User: Which surface of the target, the cytoplasmic chaperone TorD from Enterobacterales, does this antibody cover? The sequences are below.
Target: MGKPMTTELSALKEAIALAGSQSELARRISKLTCTNVKQQQVWNWVNRSQKTPSKHVIAIESVTGVSRSKLRPDLYPS
Starting design, VH then VL: VH: EVQLAESGGGLVQPGGSLRLSCAASGFTFSRYDMHWVRQVTGNGLEWVSTITDTGSAYYSDSVKGRFTVSRENAKNALFLQINGLRAGDTAVYYCAREQLLAYSSLDLWGRGTLVTVSS VL: DIQMTQSPSSLSASLGDRVTITCRASQTVYTGLNWYQQKPGKAPKLLIYGASKLQIGVPSRFSGSGSGTDFTLTISSLQPEDFATYYCQQRGIGFKSTFGQGTRLEIK

The predicted pose of the binder on its target:
């Protein structure tokens, strides 16, 4: 009994692993975008939204190499 | 002028220690994650250590427990304490700056400092 | 750890040649692949980041391509200053980065 894992969620989890942790992803996004992203927000993306928020897709691609079209195929079709 | 300059290399006996320094100038040092990368003469590059802008430190498995990276942002300085040196640690040691926007790429390198562990 | 394998280990080429160097990752690194040039006695220099993005100040004869596990650096018309060793680098999981073993490009 688990929720089905979408391709969007799988891509977000890989981005987190590439950054090293949710906290590390949050730090790198915050530094890149001059915002204050916190670990709890990344946790919410994984556990509540189950997708990358649209405003951070490009930053996450830049930090991790996981493409925008994998993170949000609805916004960046390939 | 934007540059990095390493110092502190030299000849050391096995089991010995050195403290490597890297002086940064021409950019806001405190904003950047910094790296140590080494190169055995005639061979490839090996990542050694990273220290984040907030001071979190990471090490390759080959140096973990023997090397300590640190930074003093007020002095624009990066350091690597290298202990328990072995023949395999003989290399040129580079400090390098991680580009803010670009895939953890290393866009600025020093000239390197040579560490030689005599046998 | 992600292993990076470059091919070839060395090659000889003439001025004006089109040169292709490949880098293969043991698992996907998406577009998290950088290329460096190193001349003897000098520090490495960043050429390409994010698989295909040209670093400022690097001549347009250099280009990069690929994603996932297979990546290519191309020099479209070899110049005298391009004889060097070339390294790929993957962004590691977290901060565990690895470099390819290098490709030495020599005058024929």
């Amino acid at each position: 009994m688990g929720k089905p894992m979408t391709t969007e969620l799988s891509a977000l989890k890989e981005a987190i692993a590439l950054a090293g942790s949710q906290s590390e992803l949050a730090r790198r996004i915050s530094k890149l975008t001059c915002t204050n992203v916190k670990q709890q927000q990344v946790w919410n993306w994984v556990n509540r939204s189950q997708k990358t928020p649209s405003k951070h897709v490009i930053a996450i691609e830049s930090v991790t190499g996981v493409s925008r079209s994998k993170l949000r195929p609805d916004l960046y079709p390939s | 002028e934007v540059q990095l300059a390493e110092s502190g290399g030299g000849l050391v006996q096995p089991g010995g220690s050195l403290r490597l320094s890297c002086a940064a100038s021409g950019f806001t040092f405190s904003r950047y994650d910094m790296h140590w990368v080494r190169q055995v003469t005639g061979n490839g590059l090996e990542w050694v250590s990273t220290i984040t802008d907030t001071g979190s430190a990471y090490y390759s498995d080959s140096v973990k427990g023997r090397f300590t990276v640190s930074r003093e942002n007020a002095k624009n300085a990066l350091f690597l304490q290298i202990n328990g040196l072995r023949a395999g640690d003989t290399a040129v040691y580079y400090c390098a700056r991680e580009q803010l926007l670009a895939y953890s790429s290393l866009d600025l390198w020093g000239r390197g400092t040579l560490v030689t562990v005599s046998s | 750890d992600i292993q990076m394998t470059q091919s070839p280990s060395s090659l000889s080429a003439s001025l004006g040649d089109r040169v292709t160097i490949t880098c293969r990752a043991s698992q996907t690194v998406y577009t998290g692949l950088n290329w460096y040039q190193q001349k003897p006695g000098k520090a490495p220099k960043l050429l390409i980041y994010g698989a295909s993005k040209l670093q400022i100040g690097v001549p347009s004869r250099f280009s990069g391509s690929g994603s996932g596990t297979d990546f290519t650096l191309t020099i479209s018309s070899l110049q005298p200053e391009d004889f060097a060793t070339y390294y790929c680098q993957q962004r590691g999981i977290g901060f565990k980065s690895t470099f390819g073993q290098g490709t030495r490009l020599e005058i024929k």

Expert: It covers a largely helical patch with two characters. One part is basic: Arg27, Arg28 and Lys31. The other is smaller and more greasy: Ala17 and Leu18, then Ser62, Val63, Thr64 and Gly65. Glu14 and Glu24 add negative charge, and Gly20 and Ser21 form a loop. In the starting design, VH Asp33, Asp53 and Glu98 make salt bridges to the basic part, while VL Tyr30 and Ile93 pack on Leu18. Binder residues are numbered sequentially along each chain, not by an antibody scheme. All structures, gains and losses discussed here are computed estimates; none is a measurement. "The baseline" means the best design so far, and each mutant is compared with it.

User: Take VH Leu100→Thr + VL Thr31→Asp + VL Gly92→Leu. Leu100 is in CDR-H3, Thr31 in CDR-L1 and Gly92 in CDR-L3. What happens?

Expert: This mutant is predicted to diminish binding severely, so the baseline stays. Before the changes, Leu100 packs on the target's Lys31, Thr31 hydrogen-bonds to the backbone of Gly65, and Gly92 only grazes Leu18. The mutant's placement is too uncertain to read new contacts. Thr100 is smaller and more polar than leucine, which may cost packing, but the three changes can't be separated.

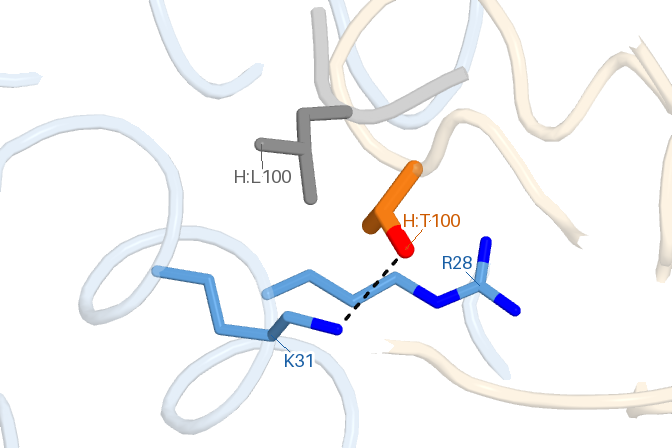
VH Leu100→Thr, with the old side chain in gray, the new one in orange and the target's Arg28 and Lys31 in blue. Each close-up shows one of several predicted models, with close polar atoms joined by dashes; a bond that most other predictions lack is treated as absent in the text.

User: And VH Tyr58→Arg + VH Tyr103→Phe + VL Arg91→His? These sit in CDR-H2, CDR-H3 and CDR-L3.

Expert: Predicted binding is stronger, and all three changes carry forward. Arg91 sits near the target's Arg28, like charge beside like charge. His91 instead packs on Leu18, and its side chain hydrogen-bonds to that residue's backbone. Phe103 keeps Tyr103's packing on Gly65 and adds Thr64, while Arg58 has no steady contact here. Relief of the Arg91–Arg28 repulsion may contribute, though the gain belongs to the set.

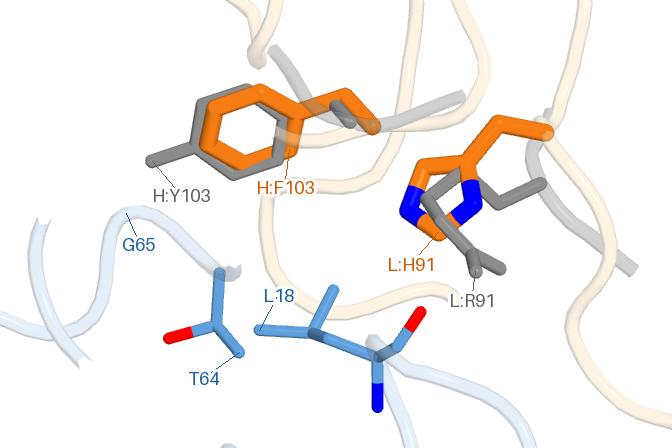
VH Tyr103→Phe and VL Arg91→His, with the target's Leu18, Thr64 and Gly65.

User: Now a single change in CDR-L1: VL Tyr30→Val. In the new baseline, Tyr30 packs on the target's Glu14, Ala17 and Leu18.

Expert: It is expected to reduce affinity by a wide margin, and the baseline keeps Tyr30. The model gives no dependable position for Val30, so its contacts stay unknown. The likely problem is size: valine is much smaller than tyrosine and has no aromatic ring to cover those three residues.

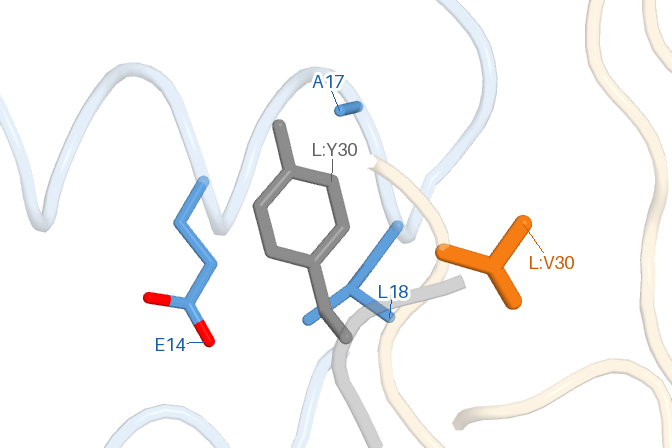
VL Tyr30→Val, with the target's Glu14, Ala17 and Leu18.

User: What if the side chain goes altogether, with VL Tyr30→Gly?

Expert: That also brings a large predicted loss, and the baseline is unchanged. Glycine has no side chain to replace tyrosine's packing on Glu14, Ala17 and Leu18, which probably explains much of the drop. Again the predicted complex is too unsure to show what Gly30 touches.

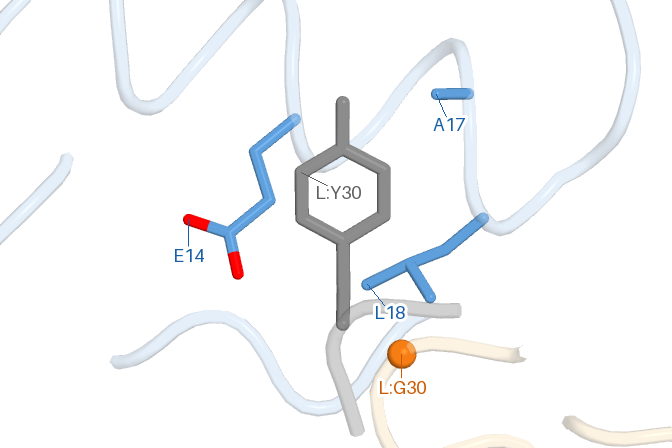
VL Tyr30→Gly, with the target's Glu14, Ala17 and Leu18.

User: Histidine is at least aromatic. Consider VH Leu101→Ile + VL Tyr30→His + VL Ile93→Val, in CDR-H3, CDR-L1 and CDR-L3.

Expert: This mutant is expected to hurt binding, so none of its changes is kept. His30 does hydrogen-bond to the target's Glu14 and pack on Glu14, Leu18 and Val66, but it loses Ala17. Val93 makes only light contact where Ile93 packs on Leu18; its smaller side chain may be part of the cost. Ile101 stays a glancing neighbour of Ser62. Elsewhere, VH Ala102 loses its backbone hydrogen bond with Ser62, and VH Ser104 loses its bond to Arg28. The blame can't be divided among the three.

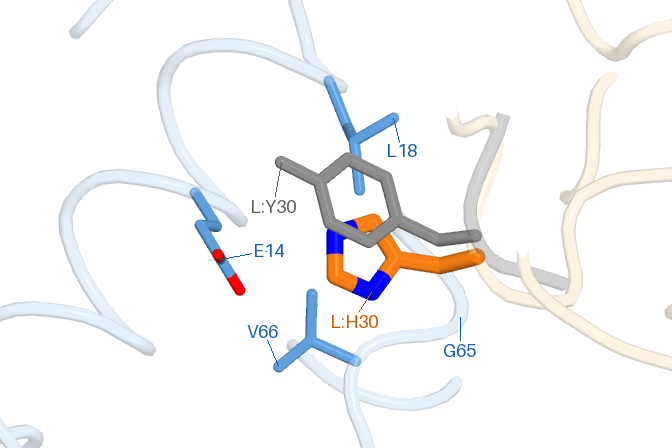
VL Tyr30→His, with the target's Glu14, Leu18, Gly65 and Val66.

User: How about VH Ala102→Val + VL Tyr30→Gly + VL His91→Arg? In the baseline, Ala102 pairs backbone to backbone with the target's Ser62 and packs on Val63 and Thr64.

Expert: Predicted binding is weaker, and the baseline stands. The binder shifts on the target. Val102 has no steady contact, Gly30 only brushes Leu18, and Arg91 leaves Leu18 to pack on Thr64 and hydrogen-bond to its backbone. VH Leu101 gains packing on Leu32, but VH Ser104 loses its hydrogen bond to Arg28. The missing tyrosine packing is a plausible cost, though the mutant doesn't isolate it.

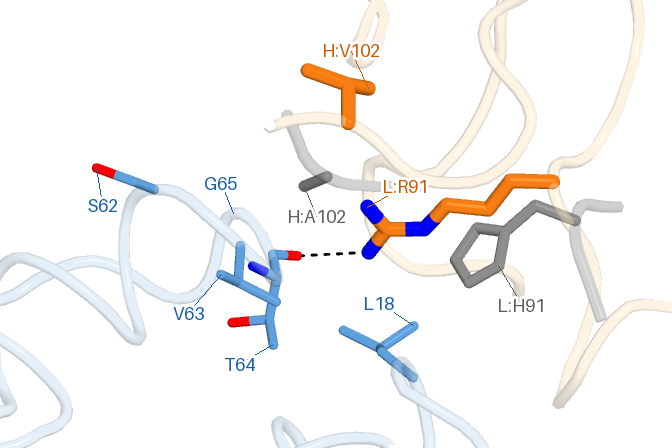
VH Ala102→Val and VL His91→Arg, with the target's Leu18, Ser62, Val63, Thr64 and Gly65.

User: Next, VL Gly32→Leu. Gly32 is in CDR-L1 and only skims the target's Leu18.

Expert: The change is predicted to diminish binding, so Gly32 remains. Leu32 does pack on the target's Leu18, a greasy match. But VL Tyr30 loses Ala17, VL His91 loses its hydrogen bond to Leu18's backbone, and the backbone of VH Arg31 loses its bond to Lys31. The added bulk may disturb neighbours that matter more than the new contact.

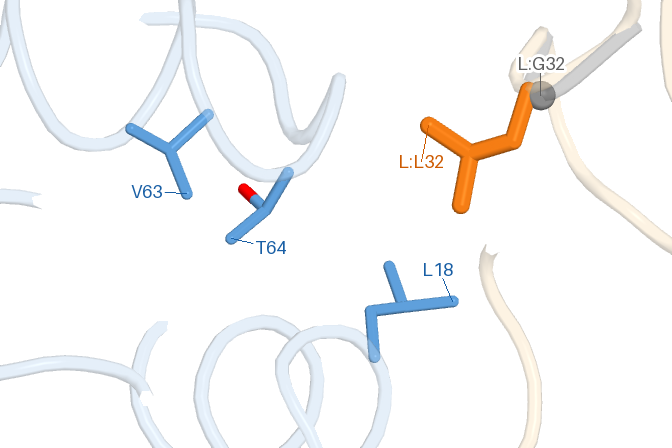
VL Gly32→Leu, with the target's Leu18, Val63 and Thr64.

User: Try VL Tyr30→Gly + VL His91→Arg, leaving VH Ala102 alone.

Expert: There is a predicted loss here too, and neither change is adopted. The pose moves again: Arg91 hydrogen-bonds to the backbones of Val63 and Thr64 and packs on Thr64, while Gly30 merely touches Gly65. VL Ile93 loses Leu18, and VH Ala102 loses Thr64. The drop is smaller than for Gly30 alone, so Arg91's new contacts may offset part of the lost tyrosine packing.

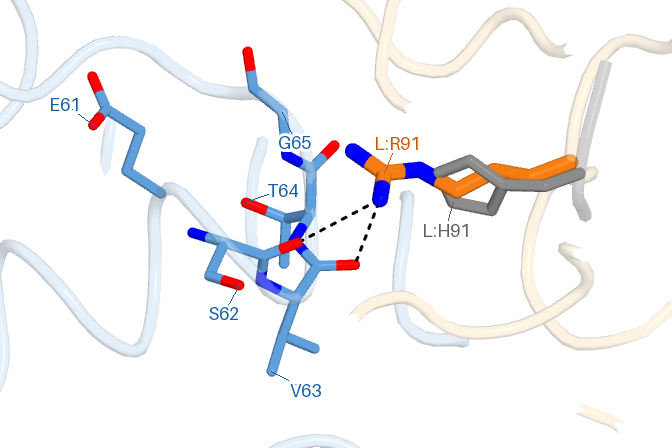
VL His91→Arg, with the target's Glu61, Ser62, Val63, Thr64 and Gly65.

User: What about VH Arg31→Asp + VH Thr52→Lys + VL Tyr30→Met? Arg31 is in CDR-H1 and Thr52 in CDR-H2.

Expert: This one is expected to reduce affinity greatly; the baseline holds. In it, Arg31 hydrogen-bonds through its backbone to the target's Lys31, Thr52 packs on Arg27, and Tyr30 covers Glu14, Ala17 and Leu18. The mutant's pose is too doubtful to say what replaces these. Lys52 would bring positive charge towards Arg27, a likely penalty, but no single change can be held responsible.

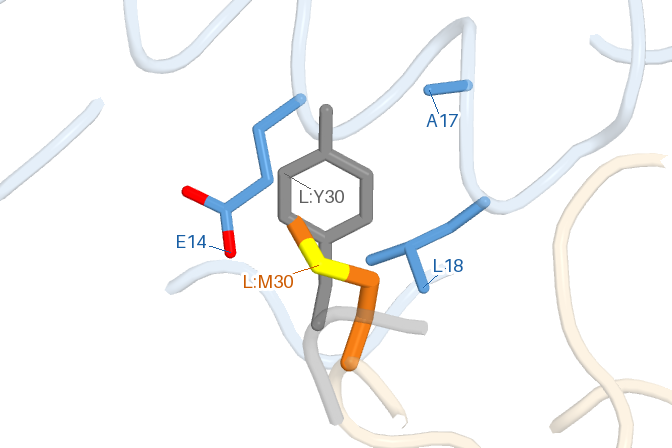
VL Tyr30→Met, with the target's Glu14, Ala17 and Leu18.

User: Does VH Leu101→Ile matter when made alone?

Expert: Hardly: predicted binding is about the same, and the baseline keeps leucine. Ile101 lightly touches the target's Leu32, Ser62 and Val63, where Leu101 only brushes Ser62. VH Phe103 gains packing on Val63, while VH Ala102 loses Thr64. The two side chains are similar in size and greasiness, which fits the neutral result.

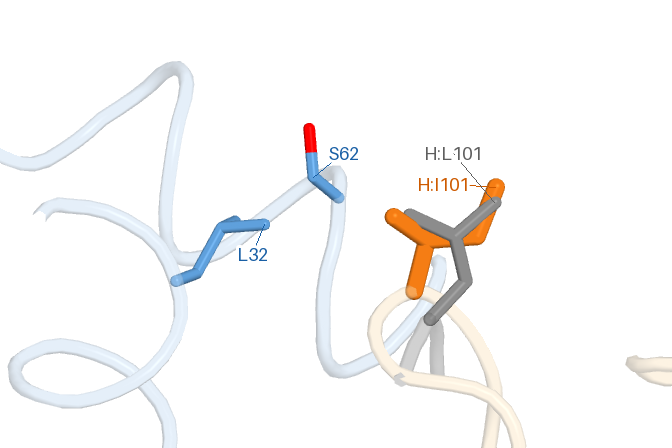
VH Leu101→Ile, with the target's Leu32 and Ser62.

User: Consider VL Phe95→Glu in CDR-L3. Phe95 has no steady contact in the baseline, and the target's Glu24 is nearby.

Expert: The change is predicted to boost binding, so Glu95 joins the baseline. It hydrogen-bonds to the target's Ser21 and packs on Gly20 and Glu24. Having two acids close together is a drawback, and VL His91 loses its contacts with Leu18. Still, a polar side chain that can bond to Ser21 probably suits this loop better than an idle aromatic ring.

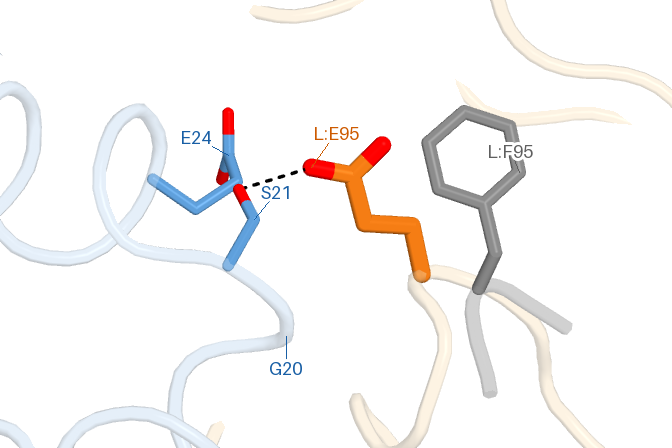
VL Phe95→Glu, with the target's Gly20, Ser21 and Glu24.

User: And VH Tyr32→Arg + VH Ser105→Ala, in CDR-H1 and CDR-H3? Neither original residue steadily touches the target.

Expert: The pair brings a predicted gain, and both changes carry forward. Yet neither Arg32 nor Ala105 makes a steady contact either. VH Ala102 regains packing on the target's Thr64, and VL Glu95 now packs on Ser21 as well. Those small shifts don't really explain the improvement, and the pair leaves each change's share unknown.

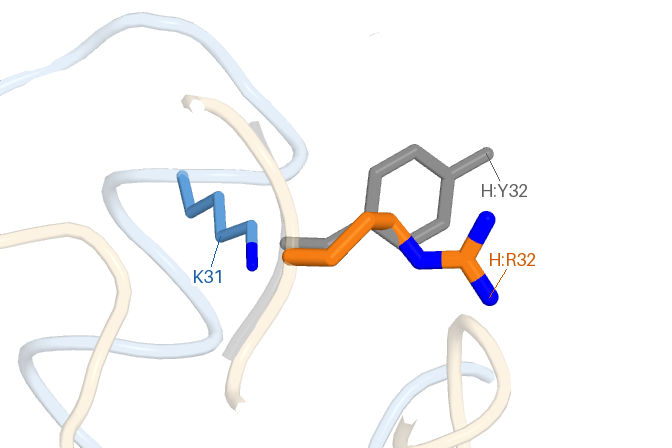
VH Tyr32→Arg, with the target's Lys31.

User: Now VH Arg32→Asn + VH Arg58→Lys + VH Ser104→Glu. In the current baseline, Arg58 forms a salt bridge with the target's Glu24, and Ser104 hydrogen-bonds to Arg28.

Expert: Predicted binding is much weaker, and the baseline is retained. Glu104 does gain a salt bridge with Arg28, a sensible charge match. Lys58, however, has no steady contact despite keeping the positive charge, and Asn32 has none either. Losing the bridge to Glu24 may contribute, but the combination doesn't show which change does the damage.

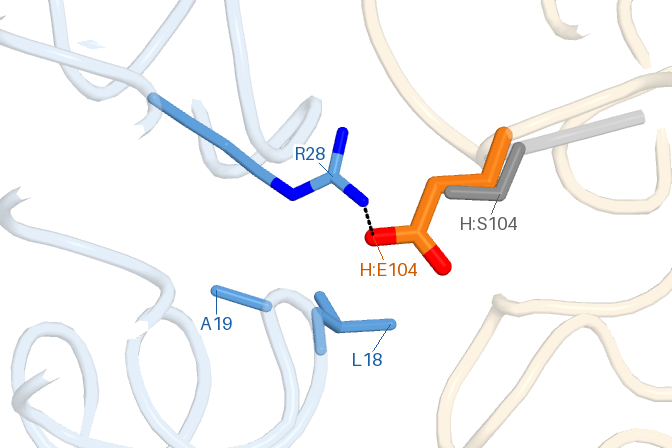
VH Ser104→Glu, with the target's Leu18, Ala19 and Arg28.

User: What does VH Thr52→Pro do, on its own in CDR-H2?

Expert: Essentially nothing: no clear change in affinity is expected, and Thr52 stays. Both residues pack on the target's Arg27, which probably accounts for the tie. VH Arg58 does come close to Arg28, an unhelpful pairing of like charges, without a visible net cost.

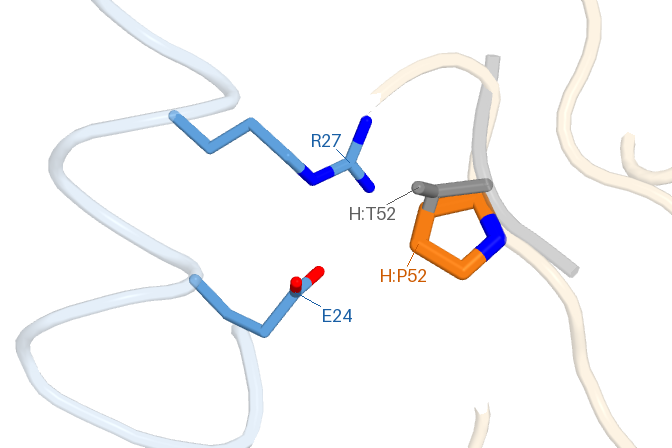
VH Thr52→Pro, with the target's Glu24 and Arg27.

User: And VH Ala102→Val, this time by itself?

Expert: It is expected to hurt, so Ala102 stays. Val102 packs on the target's Ser62 but loses the backbone hydrogen bond with it, along with the packing on Val63 and Thr64. Valine is only a little larger, yet the extra bulk may be enough to prevent alanine's close fit.

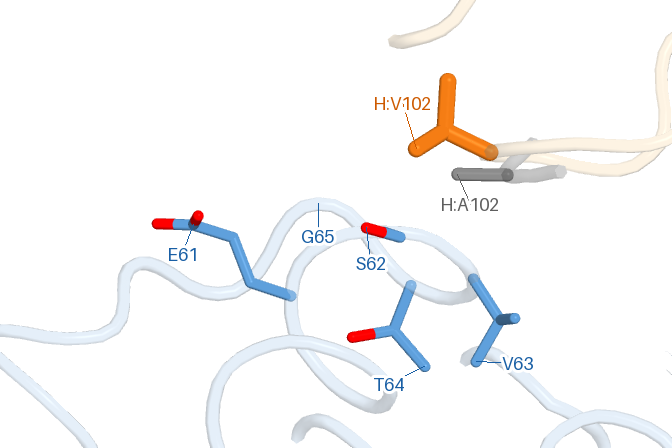
VH Ala102→Val, with the target's Glu61, Ser62, Val63, Thr64 and Gly65.

User: Then VH Thr52→Val + VL Tyr30→Leu + VL Gly92→Ala?

Expert: A large predicted loss follows, and the baseline is kept. Val52 still packs on the target's Arg27, and Ala92 makes the same light contacts as Gly92. Leu30 holds Glu14 and Leu18 but loses Ala17, and VH Asp53 loses its salt bridge with Lys31. Leucine's lack of an aromatic ring is a reasonable suspect, though the three changes arrive together.

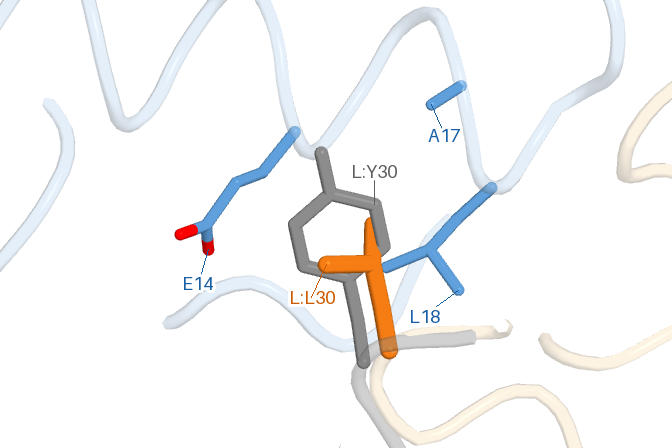
VL Tyr30→Leu, with the target's Glu14, Ala17 and Leu18.

User: Which design is best overall?

Expert: It is the baseline carrying VH Tyr32→Arg, Tyr58→Arg, Tyr103→Phe and Ser105→Ala, plus VL Arg91→His and Phe95→Glu. Its predicted gain over the starting design is large.
Best design, VH then VL: VH: EVQLAESGGGLVQPGGSLRLSCAASGFTFSRRDMHWVRQVTGNGLEWVSTITDTGSARYSDSVKGRFTVSRENAKNALFLQINGLRAGDTAVYYCAREQLLAFSALDLWGRGTLVTVSS VL: DIQMTQSPSSLSASLGDRVTITCRASQTVYTGLNWYQQKPGKAPKLLIYGASKLQIGVPSRFSGSGSGTDFTLTISSLQPEDFATYYCQQHGIGEKSTFGQGTRLEIK

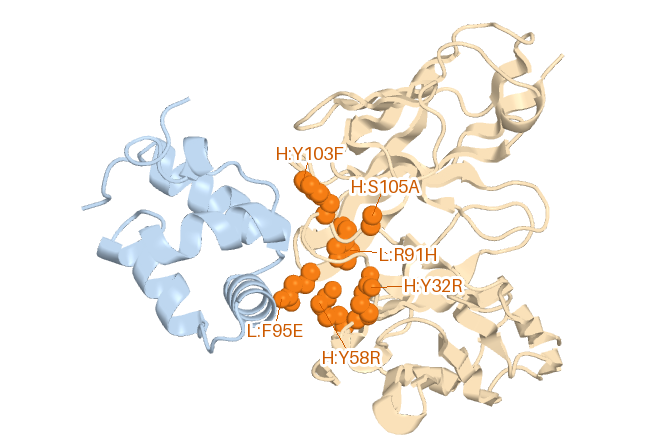
The whole final complex, with the target in pale blue, the binder in pale orange and the side chains that differ from the start as orange spheres.

User: So what does this target want from a binder?

Expert: The predictions favor acids facing the basic patch: VH Asp33, Asp53 and Glu98 make salt bridges with Arg27, Arg28 and Lys31. That lesson rests on contacts alone, since none of the three is varied. VL position 30 favors tyrosine over Glu14, Ala17 and Leu18. Valine and glycine each fail alone, while histidine, methionine and leucine appear only in losing combinations.

Near Ser62, Val63 and Thr64, VH position 102 wants something as small as alanine; valine alone costs predicted binding. Next to it, position 101 accepts leucine or isoleucine. VL position 32 favors glycine over leucine, and VL position 95 favors glutamate, which reaches Ser21. VH position 52 takes threonine or proline equally well.

Other lessons are less certain. Arginine at VH 58 can pair with Glu24, and histidine at VL 91 avoids crowding Arg28 with positive charge, but neither is tested alone. The benefit linked to VH positions 32 and 105 has no clear contact behind it. Overall, the predictions advise against trimming the tyrosine, adding bulk at tight spots, or judging a change by one new contact while ignoring those lost around it.